Changing a minibinder against an archaeal DUF86 protein

The target is a DUF86 domain-containing protein from Candidatus Bathyarchaeota archaeon, possibly one domain of the full protein. All structures and binding outcomes here come from computer prediction, not from measurement.

Target sequence: MKGVGIMQSREEILNILIDALLEEIAKTTEELREASPSQRQKLRYTLRDLSLALARLLDRLPEETDIEQWWREIERKIPKERVLRIREKALTVKQASKTVKG

Starting binder: SSEKEKKIYKELAKKLQDTFEKVLNGEVEADDFYKVAKDVQKEVDKLGENSPDARSVIALMMALIITVEILQIYDDNN

The predicted pose of the binder on its target:
Amino acid sequence: MKGVGIMQSREEILNILIDALLEEIAKTTEELREASPSQRQKLRYTLRDLSLALARLLDRLPEETDIEQWWREIERKIPKERVLRIREKALTVKQASKTVKG
Amino acid sequence: SSEKEKKIYKELAKKLQDTFEKVLNGEVEADDFYKVAKDVQKEVDKLGENSPDARSVIALMMALIITVEILQIYDDNN
């Protein structure tokens, strides 16, 4: 047991930050859809800044990181050619809300 | 040669960022960005993917693709 003073590895911390950025990007995108004209430009700047921060975190992943595995995980969430899995998830949520009889 | 490669990588990154900002502003569609990203990937493949400059362009491209894909999910709810 070596729990005293030992933090998560750098790679684990980076992955946590990447996940948090992805969640914030999704939240900002949803806010942009409902935003007033005066809010849209600020949200666009926020989204640009979040995306650039994500790029910097992805660039800092260790070289020993299995890039092919990492890319496959991204493709599972966000496919290179399409967002098929994300679109399928969104469609499933829409259909679940419609299957309520009435 | 190496300086020429660095200029090419800077141009590729600028092209990605400029097109991405146009998508955010509604000036072009997501498909326009994906075409640019594919062209950027082809150029990176020609130059070699193992340099630090290539890794930075790839990381930028991945982040922007992810963001554009998320944008499309919310647009598809129209």

The 78-residue binder lays its third helix against the target's helices. Binder Ala59, Leu60, Met62 and Ala63 cover target Leu54, Ala55, Leu58, Asp59, Trp70 and Trp71. Further along, binder Thr67 hydrogen-bonds to target Ser51, while binder Ile70, Leu71 and Tyr74 reach the stretch from target Ile25 to Glu30. From the first helix, binder Phe20, Glu21 and Leu24 gather around target Arg48.

Every change is made in the binder, and each trial is compared with the parent, the best design up to that point.

1. Q: Binder Ala63 rests against target Leu54 and Ala55. What does A63V do?

A: The predicted effect is strongly negative, and the parent stays. No reliable pose emerges. Valine adds only two methyl groups, which suggests that the helices meet too closely here to admit a branched side chain.

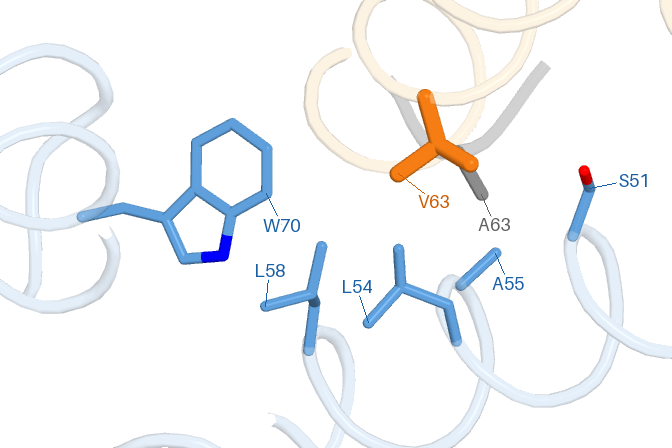
A63V near target Leu54 and Ala55, with the old side chain gray, the new one orange and target residues blue, as in all close-ups. The close-ups each come from a single predicted structure, whose polar contacts are dashed; a bond that most other predictions lack is treated as absent in the text.

2. Q: Binder Asp76 has no lasting contact with the target. What follows when D76N removes its charge?

A: The variant ranks about level and is not kept. Asn76 also stays clear of the target, which probably explains the indifference, although binder Ile65 picks up a contact with target Lys89.

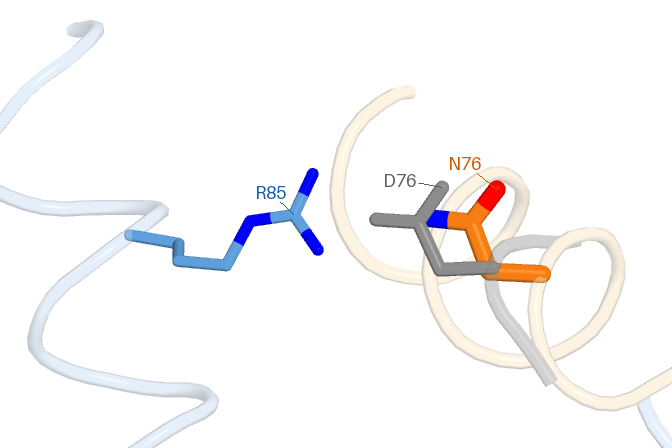
D76N near target Arg85, with the old binder overlaid on the new pose.

3. Q: Binder Ala63 meets target Leu54 and Ala55, and binder Thr67 touches target Leu47 and hydrogen-bonds to Ser51. How do A63V and T67R fare together?

A: They are predicted to destabilize the complex severely and are dropped. The binder finds no dependable placement. A63V does this alone, so the trial says little about arginine at 67.

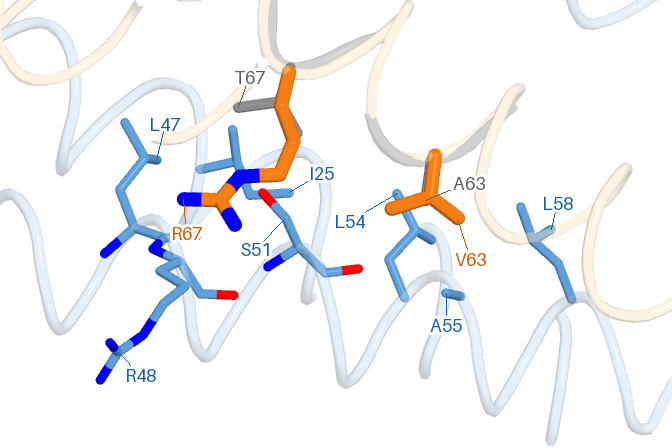
A63V and T67R overlaid on the parent's pose, near target Leu47, Ser51, Leu54 and Ala55.

4. Q: Binder Ser56 hydrogen-bonds to target Asp59, binder Ala59 lies on target Leu58 and Asp59, binder Ile65 has no regular partner, and binder Leu71 touches target Thr29 and Leu47. What comes of S56N, A59F, I65A and L71Y?

A: The set ranks lower, so the parent stands. The pose becomes uncertain. Two new aromatic rings may crowd the interface, but no single change can be blamed.

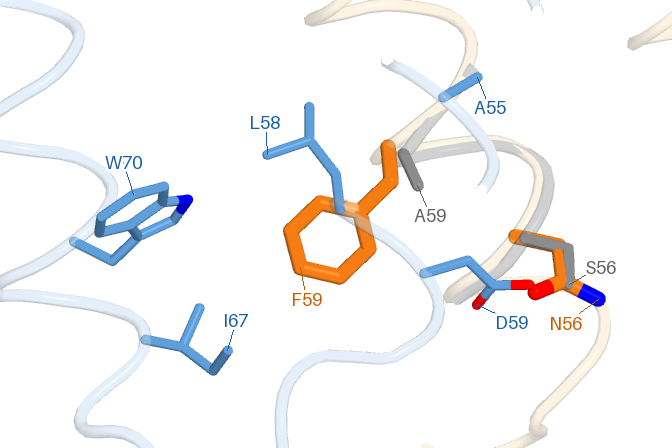
A59F and S56N overlaid on the parent's pose, near target Ala55, Leu58 and Asp59.

5. Q: Binder Glu21 lies against target Arg48 and forms a salt bridge with it. What is the effect of E21T?

A: Predicted binding is essentially unchanged, and the parent remains. The short, neutral threonine loses the contact, so this bridge seems to contribute little, as is common for charge pairs exposed to water.

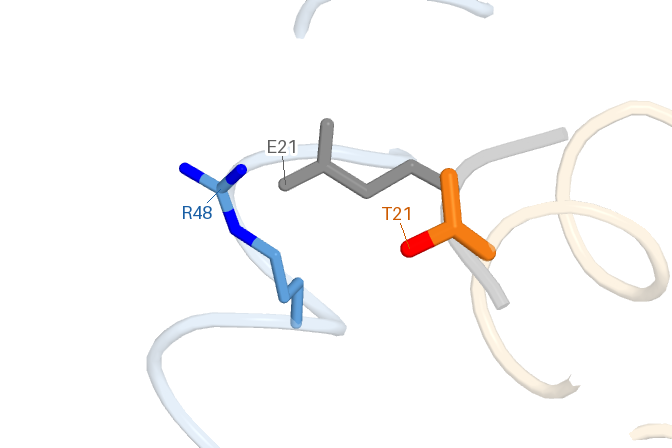
E21T beside target Arg48.

6. Q: D76E lengthens binder Asp76, which has no stable target contact, while keeping its charge. What happens?

A: The predicted effect is neutral, and the change is left behind. Glu76 reaches target Arg82 and forms a salt bridge, but the cost of shedding water and fixing two flexible side chains may cancel the attraction.

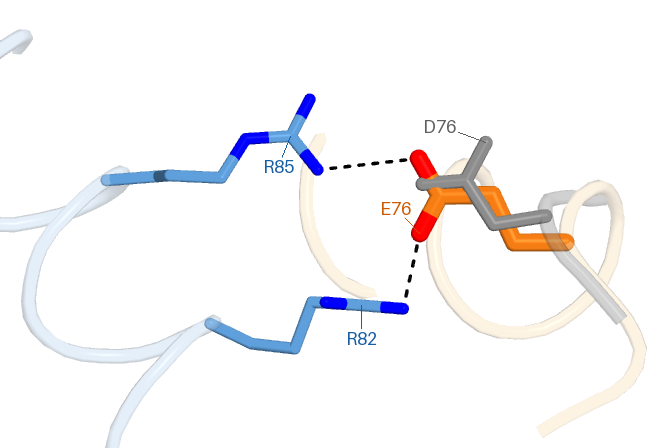
D76E near target Arg82 and Arg85, with the old binder overlaid on the new pose.

7. Q: Binder Met62 leans on target Trp70 and Trp71. How does M62T compare?

A: It is predicted to improve binding and becomes the parent. Thr62 sits against target Leu58 instead. A shorter, less flexible side chain may let the helix settle more comfortably, with its methyl group still providing a nonpolar contact.

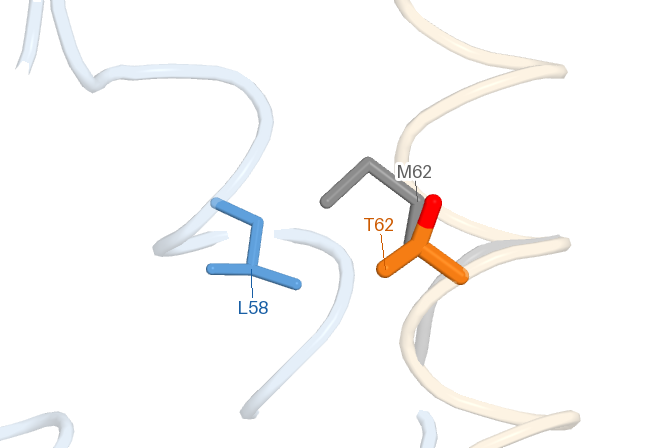
M62T beside target Leu58, with the old binder overlaid on the new pose.

8. Q: Binder Glu21 pairs with target Arg48, Gln41 touches target Val93, Leu60 covers target Ala55, and Ile70 meets target Ile25, Thr29 and Ile78. What do E21N, Q41G, L60Q and I70F do?

A: They bring a large predicted loss and are discarded. Binder Asn21 only grazes target Arg48, and binder Gly41 loses its contact. Binder Gln60 stays on target Ala55, and binder Phe70 adds target Ala26. Hydrogen bonds from binder Ser56 and Thr67 disappear. The ring could be displacing the helix, though glycine in a helix and a polar group at 60 are also suspects.

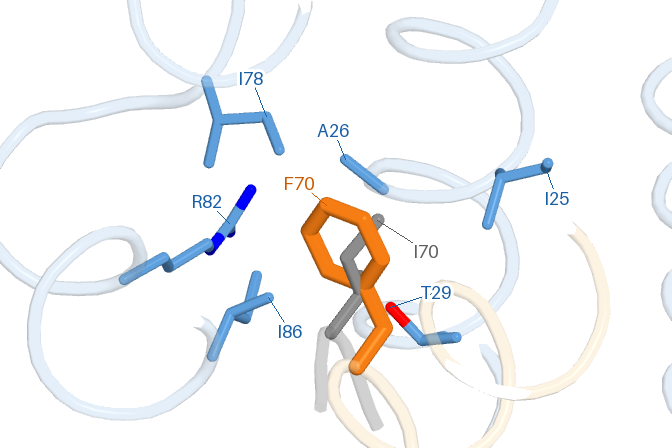
I70F among target Ile25, Ala26, Thr29 and Ile78.

9. Q: Binder Glu21 pairs with target Arg48, and Ser56 bonds to target Asp59. Binder Glu69 touches target Arg85 and Ile86 and pairs with Lys89, while binder Tyr74 lies on target Thr29 and Glu30. What follows from E21D, S56A, E69R and Y74V?

A: The combination ranks higher, and all four changes carry forward. Binder Asp21 keeps the salt bridge, Ala56 merely brushes target Asp59, Arg69 pairs with target Glu75, and Val74 adds target Arg33. Binder Thr67 and Asn78 gain contacts while Leu71 and Ile73 lose some. The helix may seat better without the bulky tyrosine, but the credit cannot be divided.

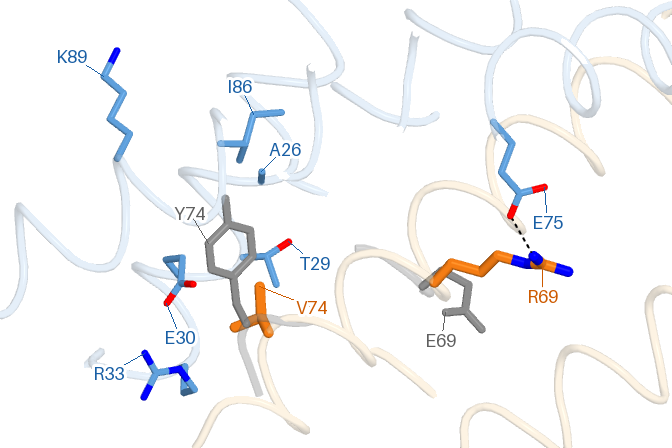
Y74V and E69R with target Thr29, Glu30, Arg33, Glu75 and Lys89.

10. Q: Binder Glu27, in a loop, has no settled target contact, and binder Asp75 just skims target Arg33. What about E27D with D75N?

A: The predicted effect is positive, making this the new parent. Both positions remain as detached as before. Binder Leu24 stops packing against target Arg44, and binder Arg69 loses its bridge to target Glu75. These contacts do not explain the gain.

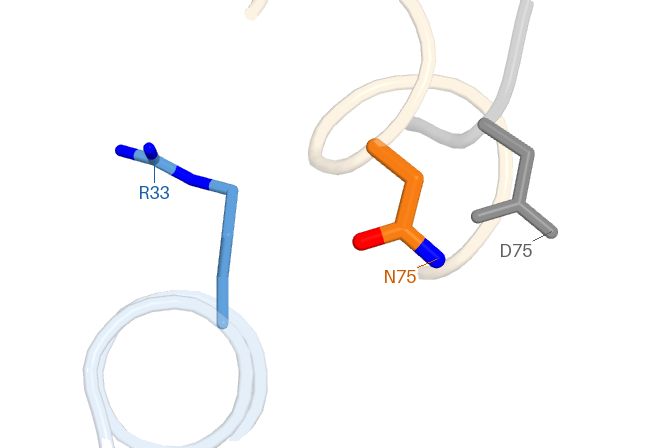
D75N near target Arg33.

11. Q: Binder Leu24 touches target Leu47 and Arg48, and its backbone hydrogen-bonds to target Arg44. Binder Ala63 faces target Leu54 and Ala55. How do L24F and A63R fare?

A: The pair is predicted to impair binding greatly and is not kept. No convincing pose is found. Arginine probably overfills a site that does not take even valine, leaving the effect of Phe24 unknown.

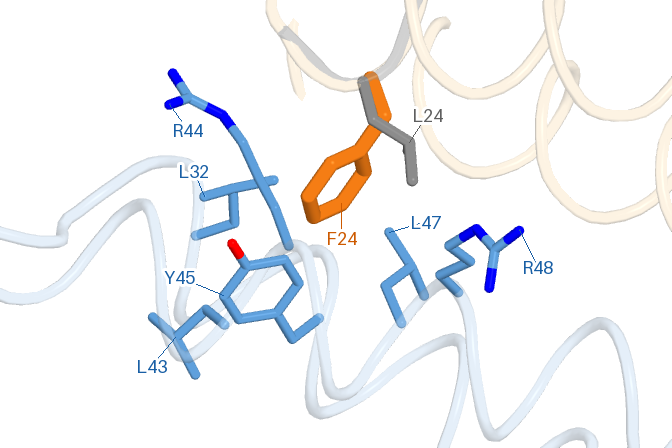
L24F overlaid on the parent's pose, near target Arg44, Leu47 and Arg48.

12. Q: Binder Leu24 engages target Arg44, Leu47 and Arg48, and Ala63 meets target Leu54 and Ala55. Binder Gln41 now lacks a regular partner, and Leu71 touches target Thr29. What results from L24T, Q41N, A63Y and L71Q?

A: The variant ranks far lower, and the parent holds. Its placement is unresolved. Tyr63 fits the pattern of crowding at that position, although replacing two leucines with polar residues may also matter.

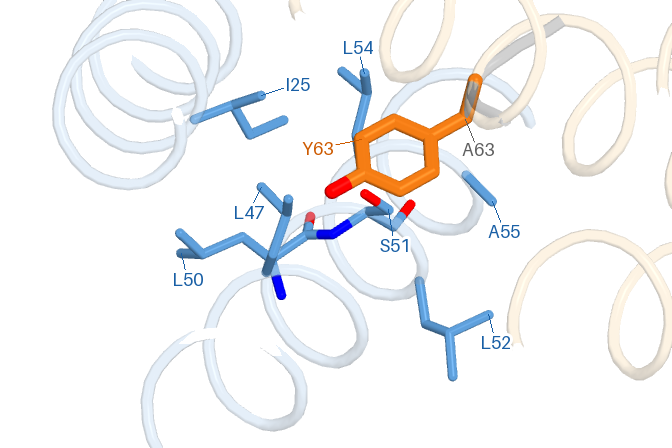
A63Y overlaid on the parent's pose, near target Ser51, Leu54 and Ala55.

13. Q: Binder Gln17 lightly touches target Arg48 and Leu52. What does Q17E do?

A: There is no clear predicted gain or loss, so glutamine stays. Glu17 forms a salt bridge with target Arg48. That arginine already pairs with binder Asp21 in the parent, and a second acid may have little to add.

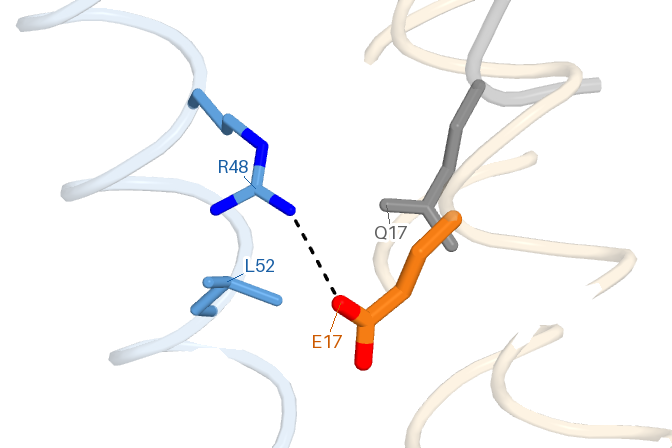
Q17E beside target Arg48 and Leu52.

14. Q: Binder Asp21 pairs with target Arg48, Leu24 engages target Arg44, Leu47 and Arg48, and binder Glu49 and Arg69 have no consistent partners. What comes of D21Y, L24D, E49Q and R69Q?

A: A steep predicted loss rules the set out. No trustworthy pose remains. Placing a charged aspartate against target Leu47 is a plausible cause, but it is not tested alone.

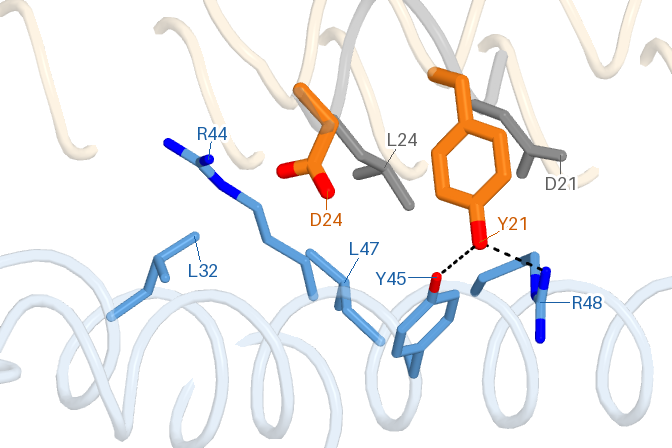
L24D and D21Y near target Arg44, Leu47 and Arg48.

15. Q: Binder Gln17 grazes target Arg48 and Leu52, Ala59 lies on target Leu58 and Asp59, Leu60 covers target Ala55, and Leu71 meets target Thr29. How do Q17M, A59L, L60D and L71M compare?

A: They are predicted to destabilize the complex greatly and are set aside. The binder docks differently: its Met17 meets target Arg56 and Arg60, its Leu59 meets target Arg48 and Leu52, its Asp60 pairs with target Arg56, and its Met71 touches target Leu17. Added bulk at 59 and charge at 60 may be incompatible with the original fit.

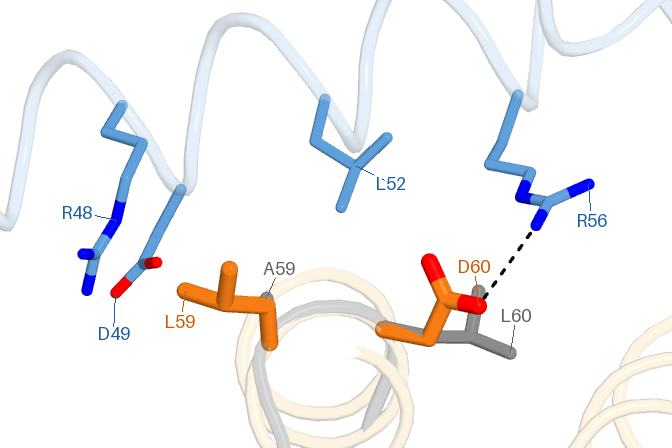
A59L and L60D near target Arg48, Leu52 and Arg56, with the old binder overlaid on the new pose.

16. Q: Binder Gln41 and Gln72 have no firm target contacts. Binder Ile70 touches target Ala26 and Thr29, and Val74 touches target Thr29, Glu30 and Arg33. What do Q41L, I70V, Q72H and V74A do?

A: The predicted effect is heavily negative, and none is retained. Binder Leu41 and His72 find no partners, Val70 keeps only target Ala26, and Ala74 hardly reaches target Arg33. The pose shifts, and binder Asp21, Leu60 and Ile66 lose packing, though Leu24 regains some. Shrinking two neighboring nonpolar side chains probably leaves this end underfilled.

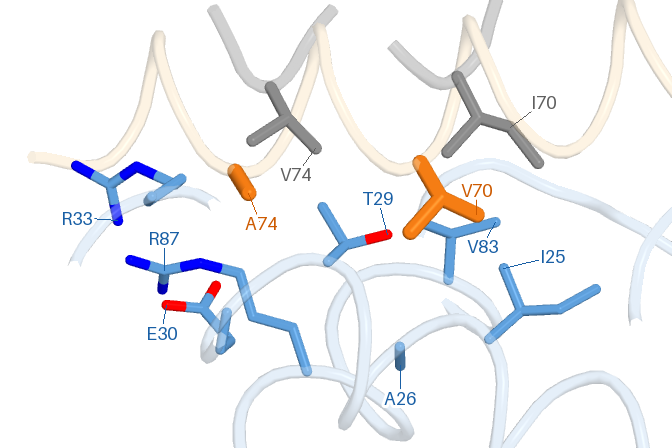
I70V and V74A near target Ala26, Thr29, Glu30 and Arg33.

17. Q: Binder Val74 sits against target Thr29, Glu30 and Arg33. What happens with V74I?

A: This is a predicted gain, and it becomes the parent. Ile74 contacts target Ala26, Thr29, Val83 and Arg87. Binder Ile70 also reaches target Val83, and binder Ile66 trades target Trp71 for Ile78. The extra carbon seems to help bridge two target helices.

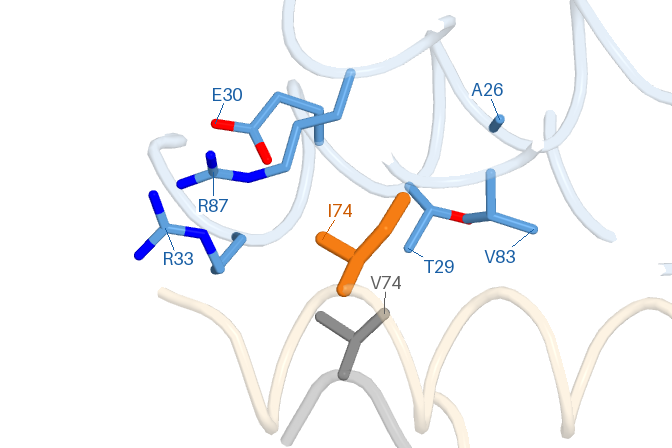
V74I among target Ala26, Thr29, Val83 and Arg87.

18. Q: Binder Thr67 touches target Ile25 and Leu47 and hydrogen-bonds to target Ser51. What is the effect of T67I?

A: It is predicted to impair binding sharply, so threonine stays. The complex has no well-defined pose. Isoleucine is larger and lacks the hydroxyl, so it may both crowd the site and leave target Ser51 without a partner.

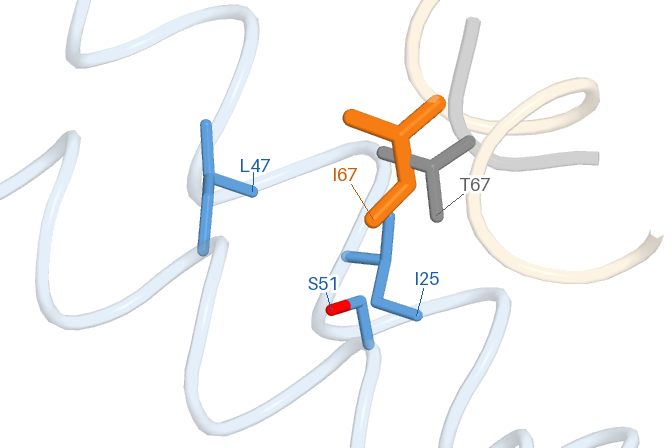
T67I overlaid on the parent's pose, near target Ile25, Leu47 and Ser51.

19. Q: Binder Ile70 contacts target Ile25, Ala26 and Val83. How does I70M fare?

A: It ranks lower and is not adopted. Met70 keeps target Ile25 and Ala26 but loses Val83. Binder Arg55, Ile66 and Ile73 also lose contacts, while binder Ile74 adds target Glu30 and Arg33. Branched isoleucine likely fills this space better than a flexible, straight chain.

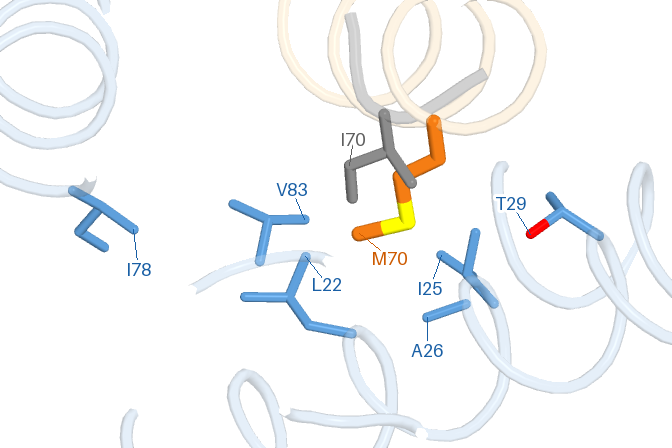
I70M among target Ile25, Ala26 and Val83.

The best design comes from trial 17 and carries E21D, E27D, S56A, M62T, E69R, Y74I and D75N. It ranks far higher than the start, with a confidently predicted interface.

Final binder: SSEKEKKIYKELAKKLQDTFDKVLNGDVEADDFYKVAKDVQKEVDKLGENSPDARAVIALMTALIITVRILQIINDNN

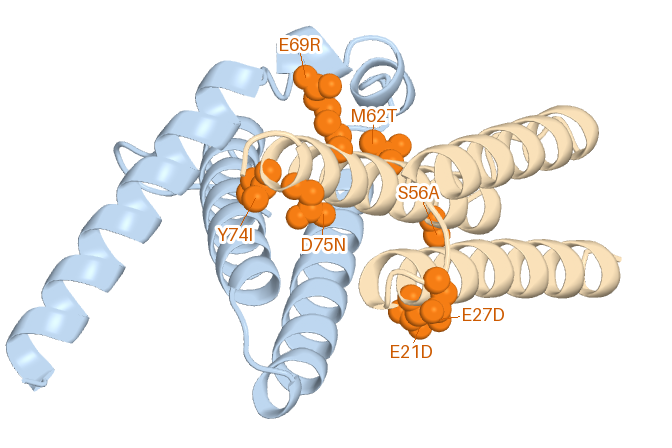
The final complex, with the target pale blue, the binder pale orange and side chains that differ from the start as orange spheres.

What does this target want? The predictions favor a closely seated third helix with small residues at its center. Binder position 63 suits alanine against target Leu54 and Ala55, and 67 suits threonine, bonded to target Ser51. At 62, threonine is preferred to methionine. Binder Ala59 and Leu60 flank this center, though they are changed only in combinations.

Further along, the predictions favor medium, branched nonpolar side chains: isoleucine at binder 70 and 74, reaching target Ala26 and Val83. Binder Leu24 adds packing on target Arg44 and Leu47. In the final model, binder Ile66 lies against target Leu54 and Trp70, and binder Arg55 pairs with target Asp59, but neither is varied.

The predictions argue against enlarging binder 63, replacing the hydroxyl at 67 with nonpolar bulk, and, less certainly, shrinking 70 and 74 together. Salt bridges added at 17 or 76, or removed at 21, make little predicted difference, so the fit of the central helix deserves attention first.